User: The target is ribosome-binding factor A from Oenococcus oeni: MPKHAKSARLLRVEGTIQREISEILVKEVSDPRLKDVTITGIDMTPDFSIAYVYWTIYSDLASSGEKADAGLQAAKGLIKRQLARKMTTFKIPDLIFKRDTAIEYGDHIEQLIAKLNHESK

The starting nanobody, numbered sequentially along its chain, is: QLQLVESGGGLVQAGGSLRLSCTASGRALVIGWFRQGPGKEREFVALIITISGDTYYADSVKGRFTISRDNAKNTLYLQMNSLKSEDTAVYYCAAYAFDRATGIPKSYWGKGTRVTVSS

Structure prediction before any mutation:
């Protein structure tokens, strides 16, 4: 089977959803459990029905991840409603939040080092 | 807009020690040190994964340099021991973080601090 790459439209929609959810978390959600949450990526199904929303948290408190997960579940409806207001020509996918722990354990650290070495002039 | 400010650079004799500091205005996923020597490309020195505390070092500095962080002061340190002439460089503090409002990943860099190791 040929290698399946995401379409340009799918990639563009993923980027838009990532920006909008990130903005909603900063501006529209007051839950203190979510104040340190950062959205690290979106992975949508090709039919645009589901968005896997990857997140991490900038906190060294042991319980912060569990509290943030609970907070995201509680805020899901609000986030979807705010998305619908911002993306009026697009049916809002269901959101599935997944904690992104890859960078927390140094996964892909060599790729990150290479990226940082080449980014500034 | 994360701001990074280095300090602690200077002139030191070979075999000596120096401690660099980097004060950050906000939080990052990864923070560390890079350096650029005369006529050389910028190279990785050391970094910390802030959540786990895990550290990583370039082979050229392992055993001589120690990276650490003071979470309360949001300050990154690089303790440099057994300095060699080849450690002469401008040392940059660098961080990798997502813009919280947009989710777009960005790198942030300080202006650098010069370290000169005399023979």
């Amino acid at each position: 089977m040929p290698k399946h790459a995401k379409s340009a439209r799918l990639l563009r929609v993923e980027g838009t959803i990532q920006r909008e959810i990130s903005e909603i978390l900063v501006k529209e959600v007051s839950d203190p459990r979510l104040k340190d949450v950062t959205i690290t990526g979106i992975d949508m199904t090709p039919d645009f029905s589901i968005a896997y929303v990857y997140w991490t948290i900038y906190s060294d408190l042991a319980s912060s991840g569990e509290k943030a997960d609970a907070g995201l579940q509680a805020a899901k409806g609000l986030i979807k409603r705010q998305l619908a207001r911002k993306m009026t020509t697009f049916k809002i996918p269901d959101l599935i939040f997944k904690r992104d722990t890859a960078i927390e354990y140094g996964d892909h650290i060599e790729q990150l080092i290479a990226k940082l070495n080449h980014e500034s002039k | 807009q994360l701001q990074l400010v280095e300090s602690g650079g200077g002139l030191v004799q070979a075999g000596g020690s120096l401690r660099l500091s980097c004060t950050a205005s906000g939080r990052a996923l990864v923070i560390g040190w890079f350096r650029q020597g005369p006529g050389k490309e910028r190279e990785f020195v050391a970094l910390i994964i802030t959540i786990s505390g895990d550290t990583y070092y370039a082979d050229s500095v392992k055993g001589r340099f120690t990276i650490s962080r003071d979470n309360a002061k949001n300050t990154l340190y690089l303790q440099m021991n057994s300095l060699k002439s080849e450690d002469t460089a401008v040392y940059y503090c660098a961080a990798y973080a997502f813009d919280r409002a947009t989710g777009i990943p960005k790198s942030y860099w300080g202006k650098g601090t010069r370290v000169t190791v005399s023979s």

All structures and binding effects discussed here are computed, not measured. What does the binder edit Ser107Arg do?

Model: It ranks about level with the starting design, which remains the incumbent. Neither has a reliable placement on the target, so no partner can be assigned to the added charge.

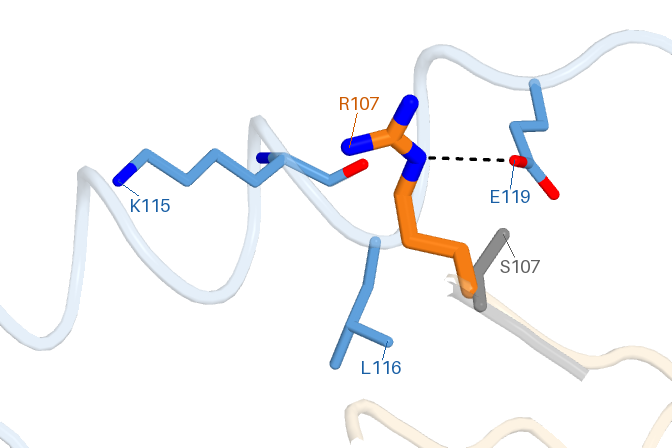
Ser107Arg, with the old side chain in gray, the new in orange, and target Lys115, Leu116 and Glu119 in blue. Each close-up shows one of several predicted models, with close polar atoms joined by dashes; a bond that most other predictions lack is treated as absent in the text.

User: What about Thr102Arg?

Model: Predicted affinity is essentially unchanged. The binding mode is as uncertain with the long, charged arginine as with threonine.

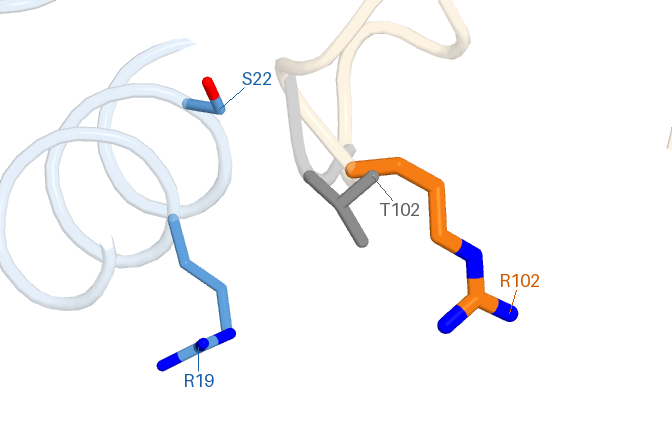
Thr102Arg with target Arg19 and Ser22.

User: And Ser107Tyr?

Model: This candidate also ranks about the same. An aromatic ring here does no more than arginine to settle the complex.

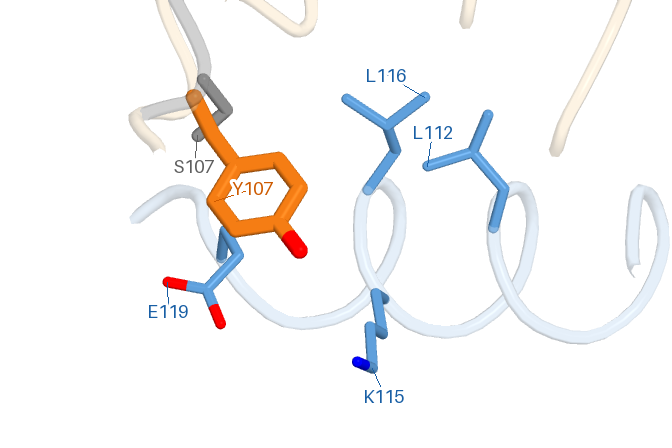
Ser107Tyr with target Leu112, Lys115, Leu116 and Glu119.

User: How does Thr102Ile fare?

Model: Binding is expected to be similar. Replacing the hydroxyl with hydrocarbon leaves the nanobody's position unresolved.

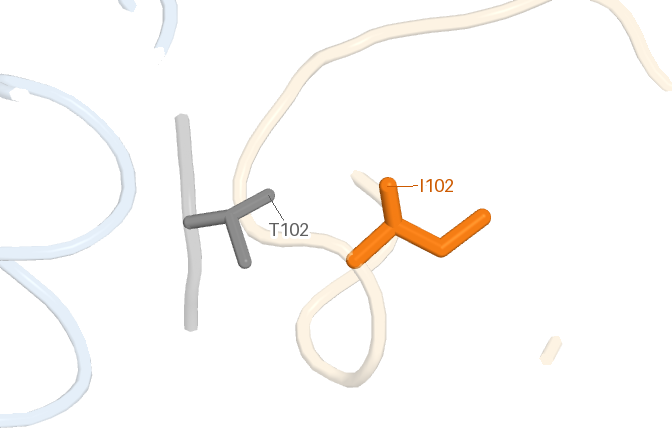
Thr102Ile, with the old binder superimposed on the new pose and no target residue near enough to draw.

User: What does Arg100Val do?

Model: The ranking hardly moves. With no dependable interface before or after, this says little about what the arginine can contribute.

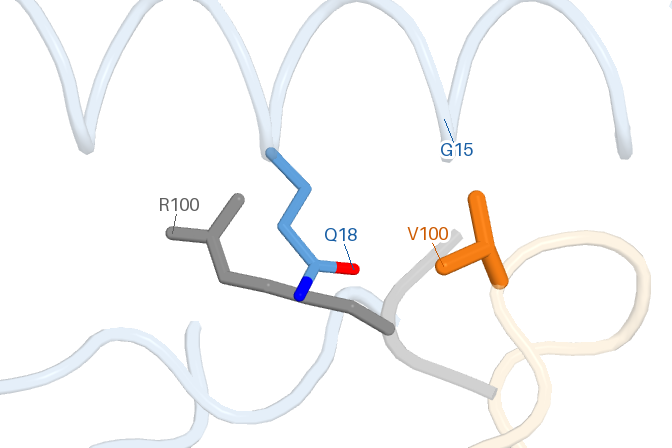
Arg100Val with target Gly15 and Gln18, the old binder superimposed on the new pose.

User: And Tyr96Leu?

Model: Predicted affinity stays about level. Neither the aromatic nor the aliphatic side chain gives trustworthy contacts.

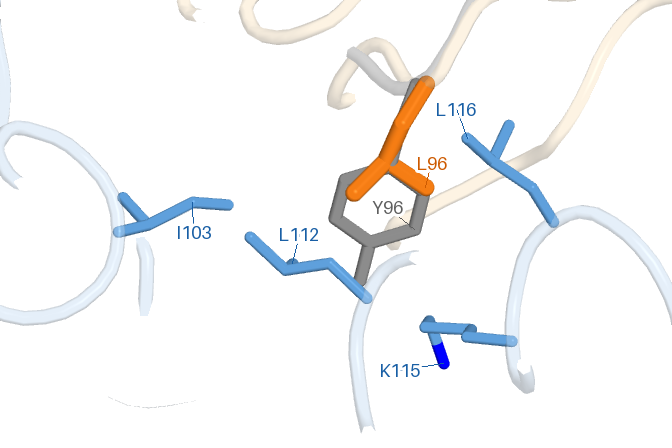
Tyr96Leu with target Ile103, Leu112, Lys115 and Leu116.

User: What about Tyr56Trp?

Model: It roughly ties with the incumbent. The larger ring leaves the docking in doubt.

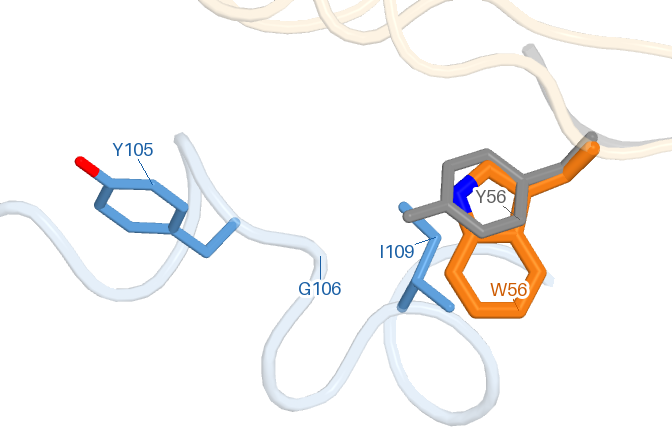
Tyr56Trp with target Tyr105, Gly106 and Ile109.

User: How does Ile49Met fare?

Model: It ranks far better and becomes the incumbent. The nanobody now has a well-defined placement, with its Met49 against target Gly106. Flexible, unbranched methionine may fit the backbone exposed at this loop glycine better than branched isoleucine, though that contact alone hardly explains so large a gain.

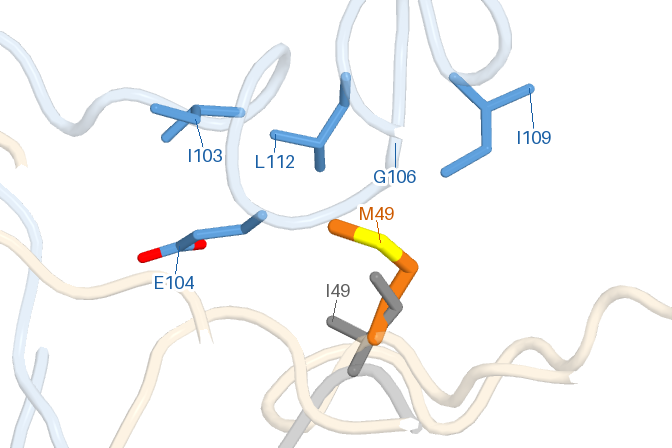
Ile49Met with target Ile103, Glu104, Gly106, Ile109 and Leu112.

User: On that background, what does Arg100His do?

Model: Predicted affinity decreases sharply. Binder Arg100 lies against target Val26 and Lys35 and hydrogen bonds to the target backbone at Leu34, Lys35 and Val37. With histidine, the placement becomes uncertain again. Its shorter side chain probably cannot match arginine's reach and spread of hydrogen bond donors.

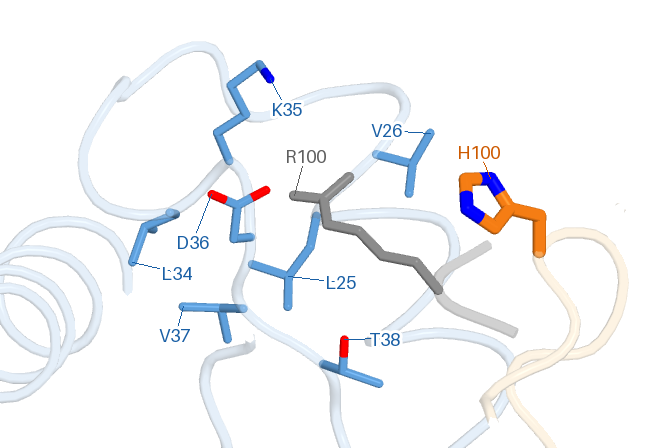
Arg100His, superimposed on the earlier design's pose, with target Val26, Leu34, Lys35 and Val37.

User: And Ala101Gln?

Model: It ranks about the same, so alanine stays. Both residues make a backbone-to-backbone hydrogen bond with target Glu23, which needs no particular side chain. Glutamine also touches target Val26, without evident benefit.

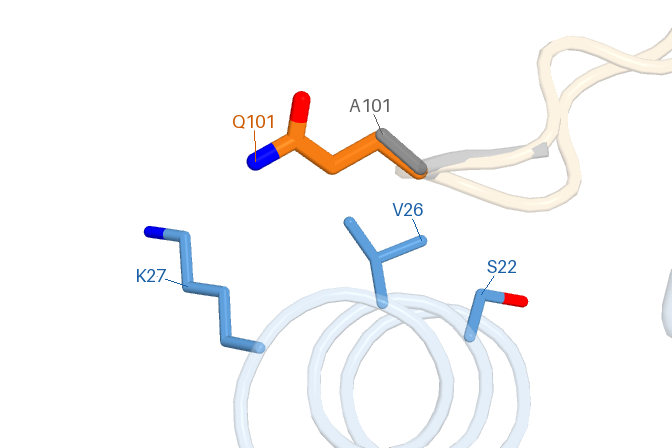
Ala101Gln with target Ser22, Val26 and Lys27.

User: What about Arg27Phe?

Model: This candidate is expected to be a weaker binder and is set aside. Both side chains rest against target Tyr58, but only arginine hydrogen bonds to its backbone. Losing that bond seems to outweigh a new contact between binder Leu29 and target Thr56.

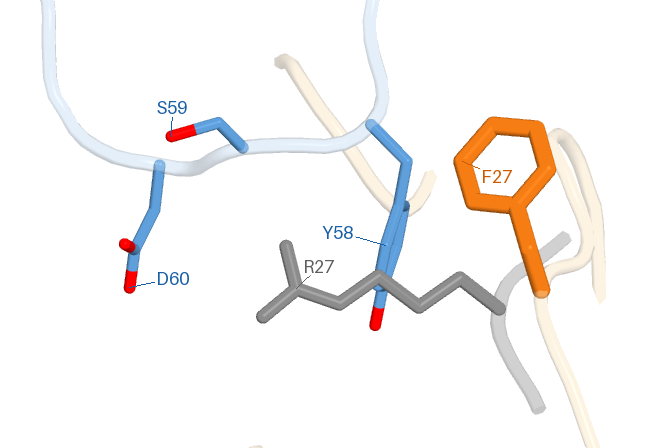
Arg27Phe with target Tyr58, Ser59 and Asp60.

User: How does Arg100Ser compare?

Model: It ranks far worse than the incumbent, and the complex is no longer well defined. Serine can donate a hydrogen bond, but is probably too short to reach the target backbone from Leu34 to Val37.

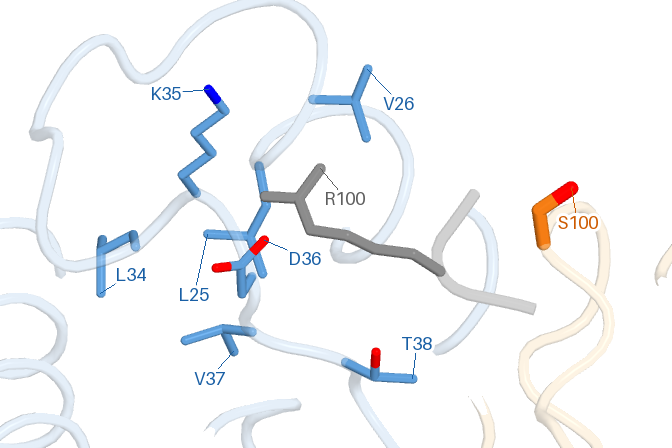
Arg100Ser with target Val26, Leu34, Lys35 and Val37.

User: And Arg100Pro?

Model: The edit is predicted to impair binding severely, so arginine stays. Again no reliable placement remains. Proline donates no hydrogen bonds and restricts the loop, but since histidine and serine also fare badly, losing arginine's contacts is the likelier shared cause.

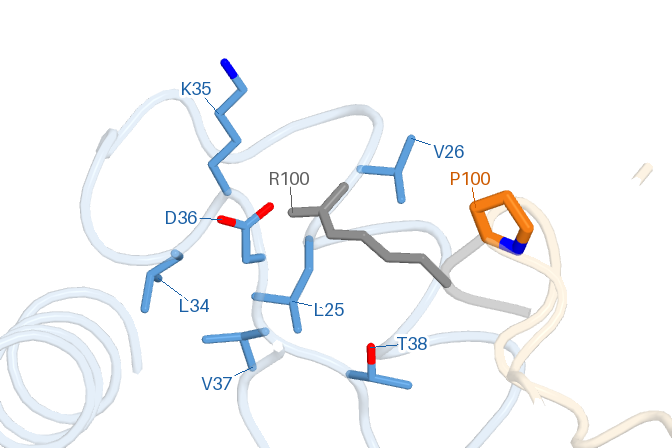
Arg100Pro with target Val26, Leu34, Lys35 and Val37.

User: What does Asp54Arg do?

Model: Predicted affinity increases, and the edit joins Met49 in the incumbent. Aspartate only grazes target Tyr105, whereas arginine lies against it and hydrogen bonds to its backbone, plausibly thanks to its length and donor groups. Binder Tyr56 also gains a bond to that backbone, and binder Ile51 now meets target Thr56.

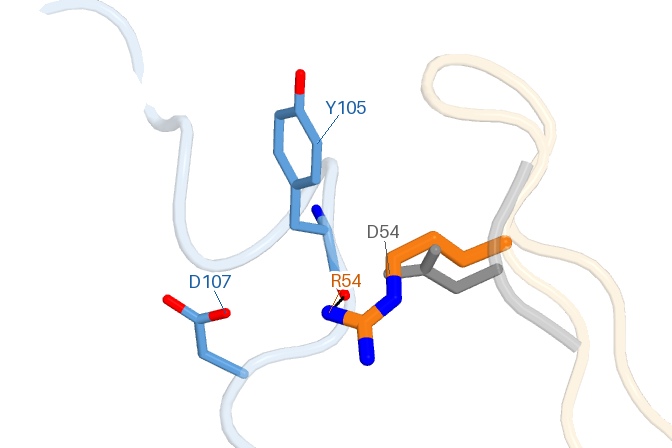
Asp54Arg with target Tyr105 and Asp107.

User: What about Tyr96Asn?

Model: It ranks worse and is dropped. Tyrosine covers Leu112, Lys115 and Leu116 on a target helix, while asparagine keeps only the leucines. A small amide probably suits this largely nonpolar surface less well than a broad ring. Elsewhere, binder Leu29, Ile51 and Trp109 lose target Tyr58, Thr56 and Lys121 respectively, although binder Arg42 and Trp109 pick up target Ser120.

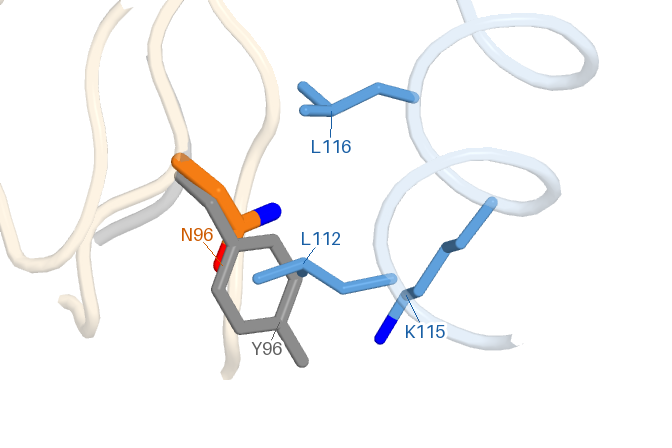
Tyr96Asn with target Leu112, Lys115 and Leu116.

User: How does Gly103Tyr fare?

Model: This candidate is expected to be a stronger binder and takes over as incumbent. Glycine offers just a backbone hydrogen bond to target Gln18. Tyrosine spreads across Arg19, Ser22, Glu23 and Val26 on that target helix, and its backbone bonds to Ser22 instead. Covering this helical face likely accounts for the gain, though other contacts shift too. Binder Leu29, Val30 and Tyr56 gain target Thr56, Ile103 and Gly106 respectively, while binder Leu47, Tyr96 and Phe98 lose target Ile113, Leu112 and Thr40.

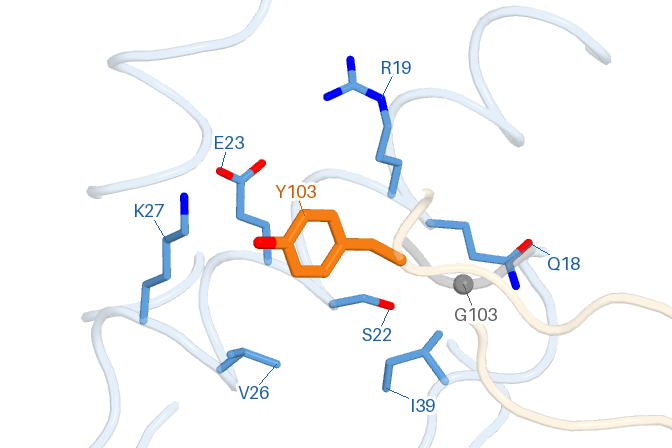
Gly103Tyr with target Gln18, Arg19, Ser22, Glu23 and Val26.

User: And Arg54Asn?

Model: Little change in binding is predicted, so arginine is retained. In the current incumbent it touches target Tyr105 without the earlier hydrogen bond. Asparagine bonds to that residue's backbone instead of packing against it, apparently an even trade.

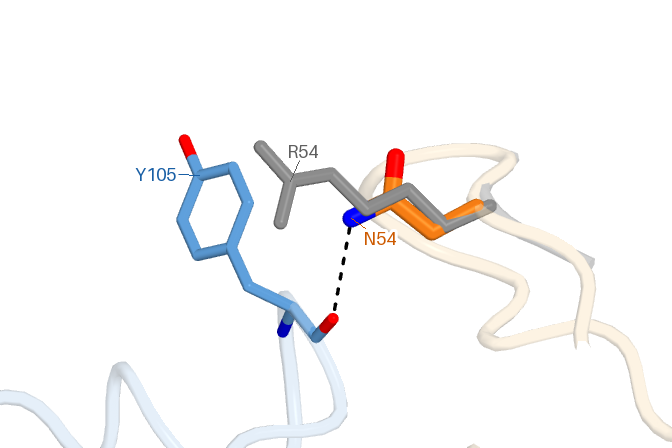
Arg54Asn with target Tyr105.

User: What does Leu29Thr do?

Model: Predicted affinity decreases, and leucine stays. It nestles among target Thr56, Tyr58 and Ile103. Threonine hydrogen bonds to Tyr58 but keeps only the packing with target Ile103, which binder Val30 no longer touches. The new bond seems insufficient to repay the lost nonpolar contact.

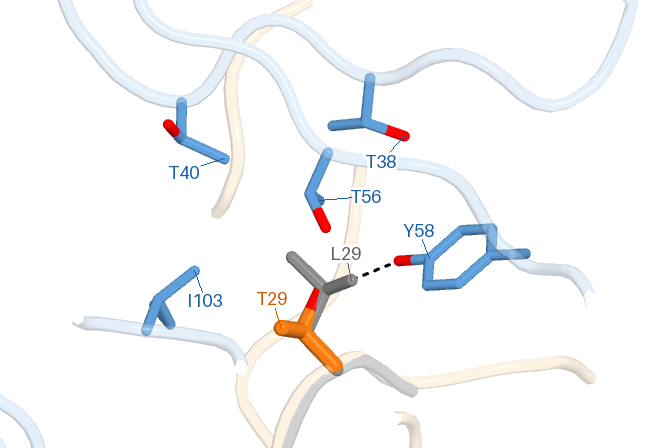
Leu29Thr with target Thr56, Tyr58 and Ile103.

User: What about Ile51Thr?

Model: It ranks about level, leaving the incumbent in place. Threonine keeps the contact with target Glu104 and exchanges packing against target Thr56 for a hydrogen bond to the backbone of target Ile57. Binder Met49 also reaches target Ile109. These changes appear to balance out.

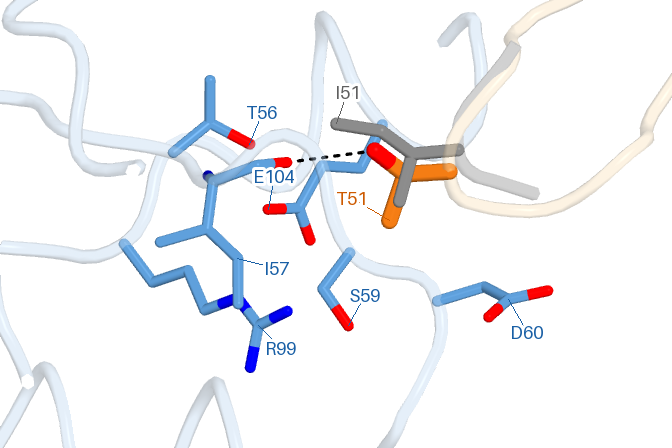
Ile51Thr with target Thr56, Ile57 and Glu104.

User: Which design is best overall?

Model: The one carrying Ile49Met, Asp54Arg and Gly103Tyr, which ranks far better than the start and has a confidently modelled interface: QLQLVESGGGLVQAGGSLRLSCTASGRALVIGWFRQGPGKEREFVALIMTISGRTYYADSVKGRFTISRDNAKNTLYLQMNSLKSEDTAVYYCAAYAFDRATYIPKSYWGKGTRVTVSS

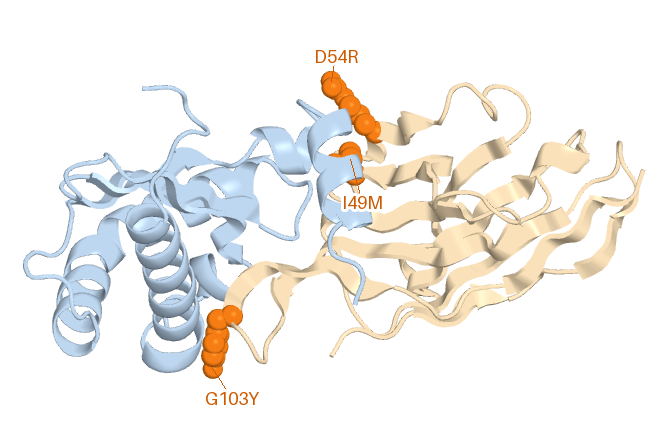
The whole complex, with the target pale blue, the binder pale orange, and binder side chains Met49, Arg54 and Tyr103 as orange spheres.

User: What does this target want from a binder?

Model: The predictions favor close coverage of the target from Glu104 to Gly106. Methionine at binder position 49 brings the largest gain, and in the best design it touches this whole stretch and target Leu112. Binder Ser52 and Tyr56 hydrogen bond to the backbone there. Binder position 54 suits a side chain that engages target Tyr105, with arginine and asparagine about equal.

On the target's helices, the predictions favor broad aromatic rings: binder Tyr103 along the face from Arg19 to Val26, and binder Tyr96 against Lys115 and Leu116. Binder Phe34 and Phe44 also meet target Ile113, though no edit tests them. Around target Tyr58, the preference is for nonpolar bulk at binder position 29 and a long polar side chain at 27, where arginine also forms a salt bridge with target Asp36 in the best design.

The edits to avoid are small polar residues at binder positions 29 and 96, phenylalanine at 27, and histidine, serine or proline at 100. Those Arg100 replacements bring the steepest predicted losses, although Arg100 is not among the best design's contacts, so its role there is uncertain.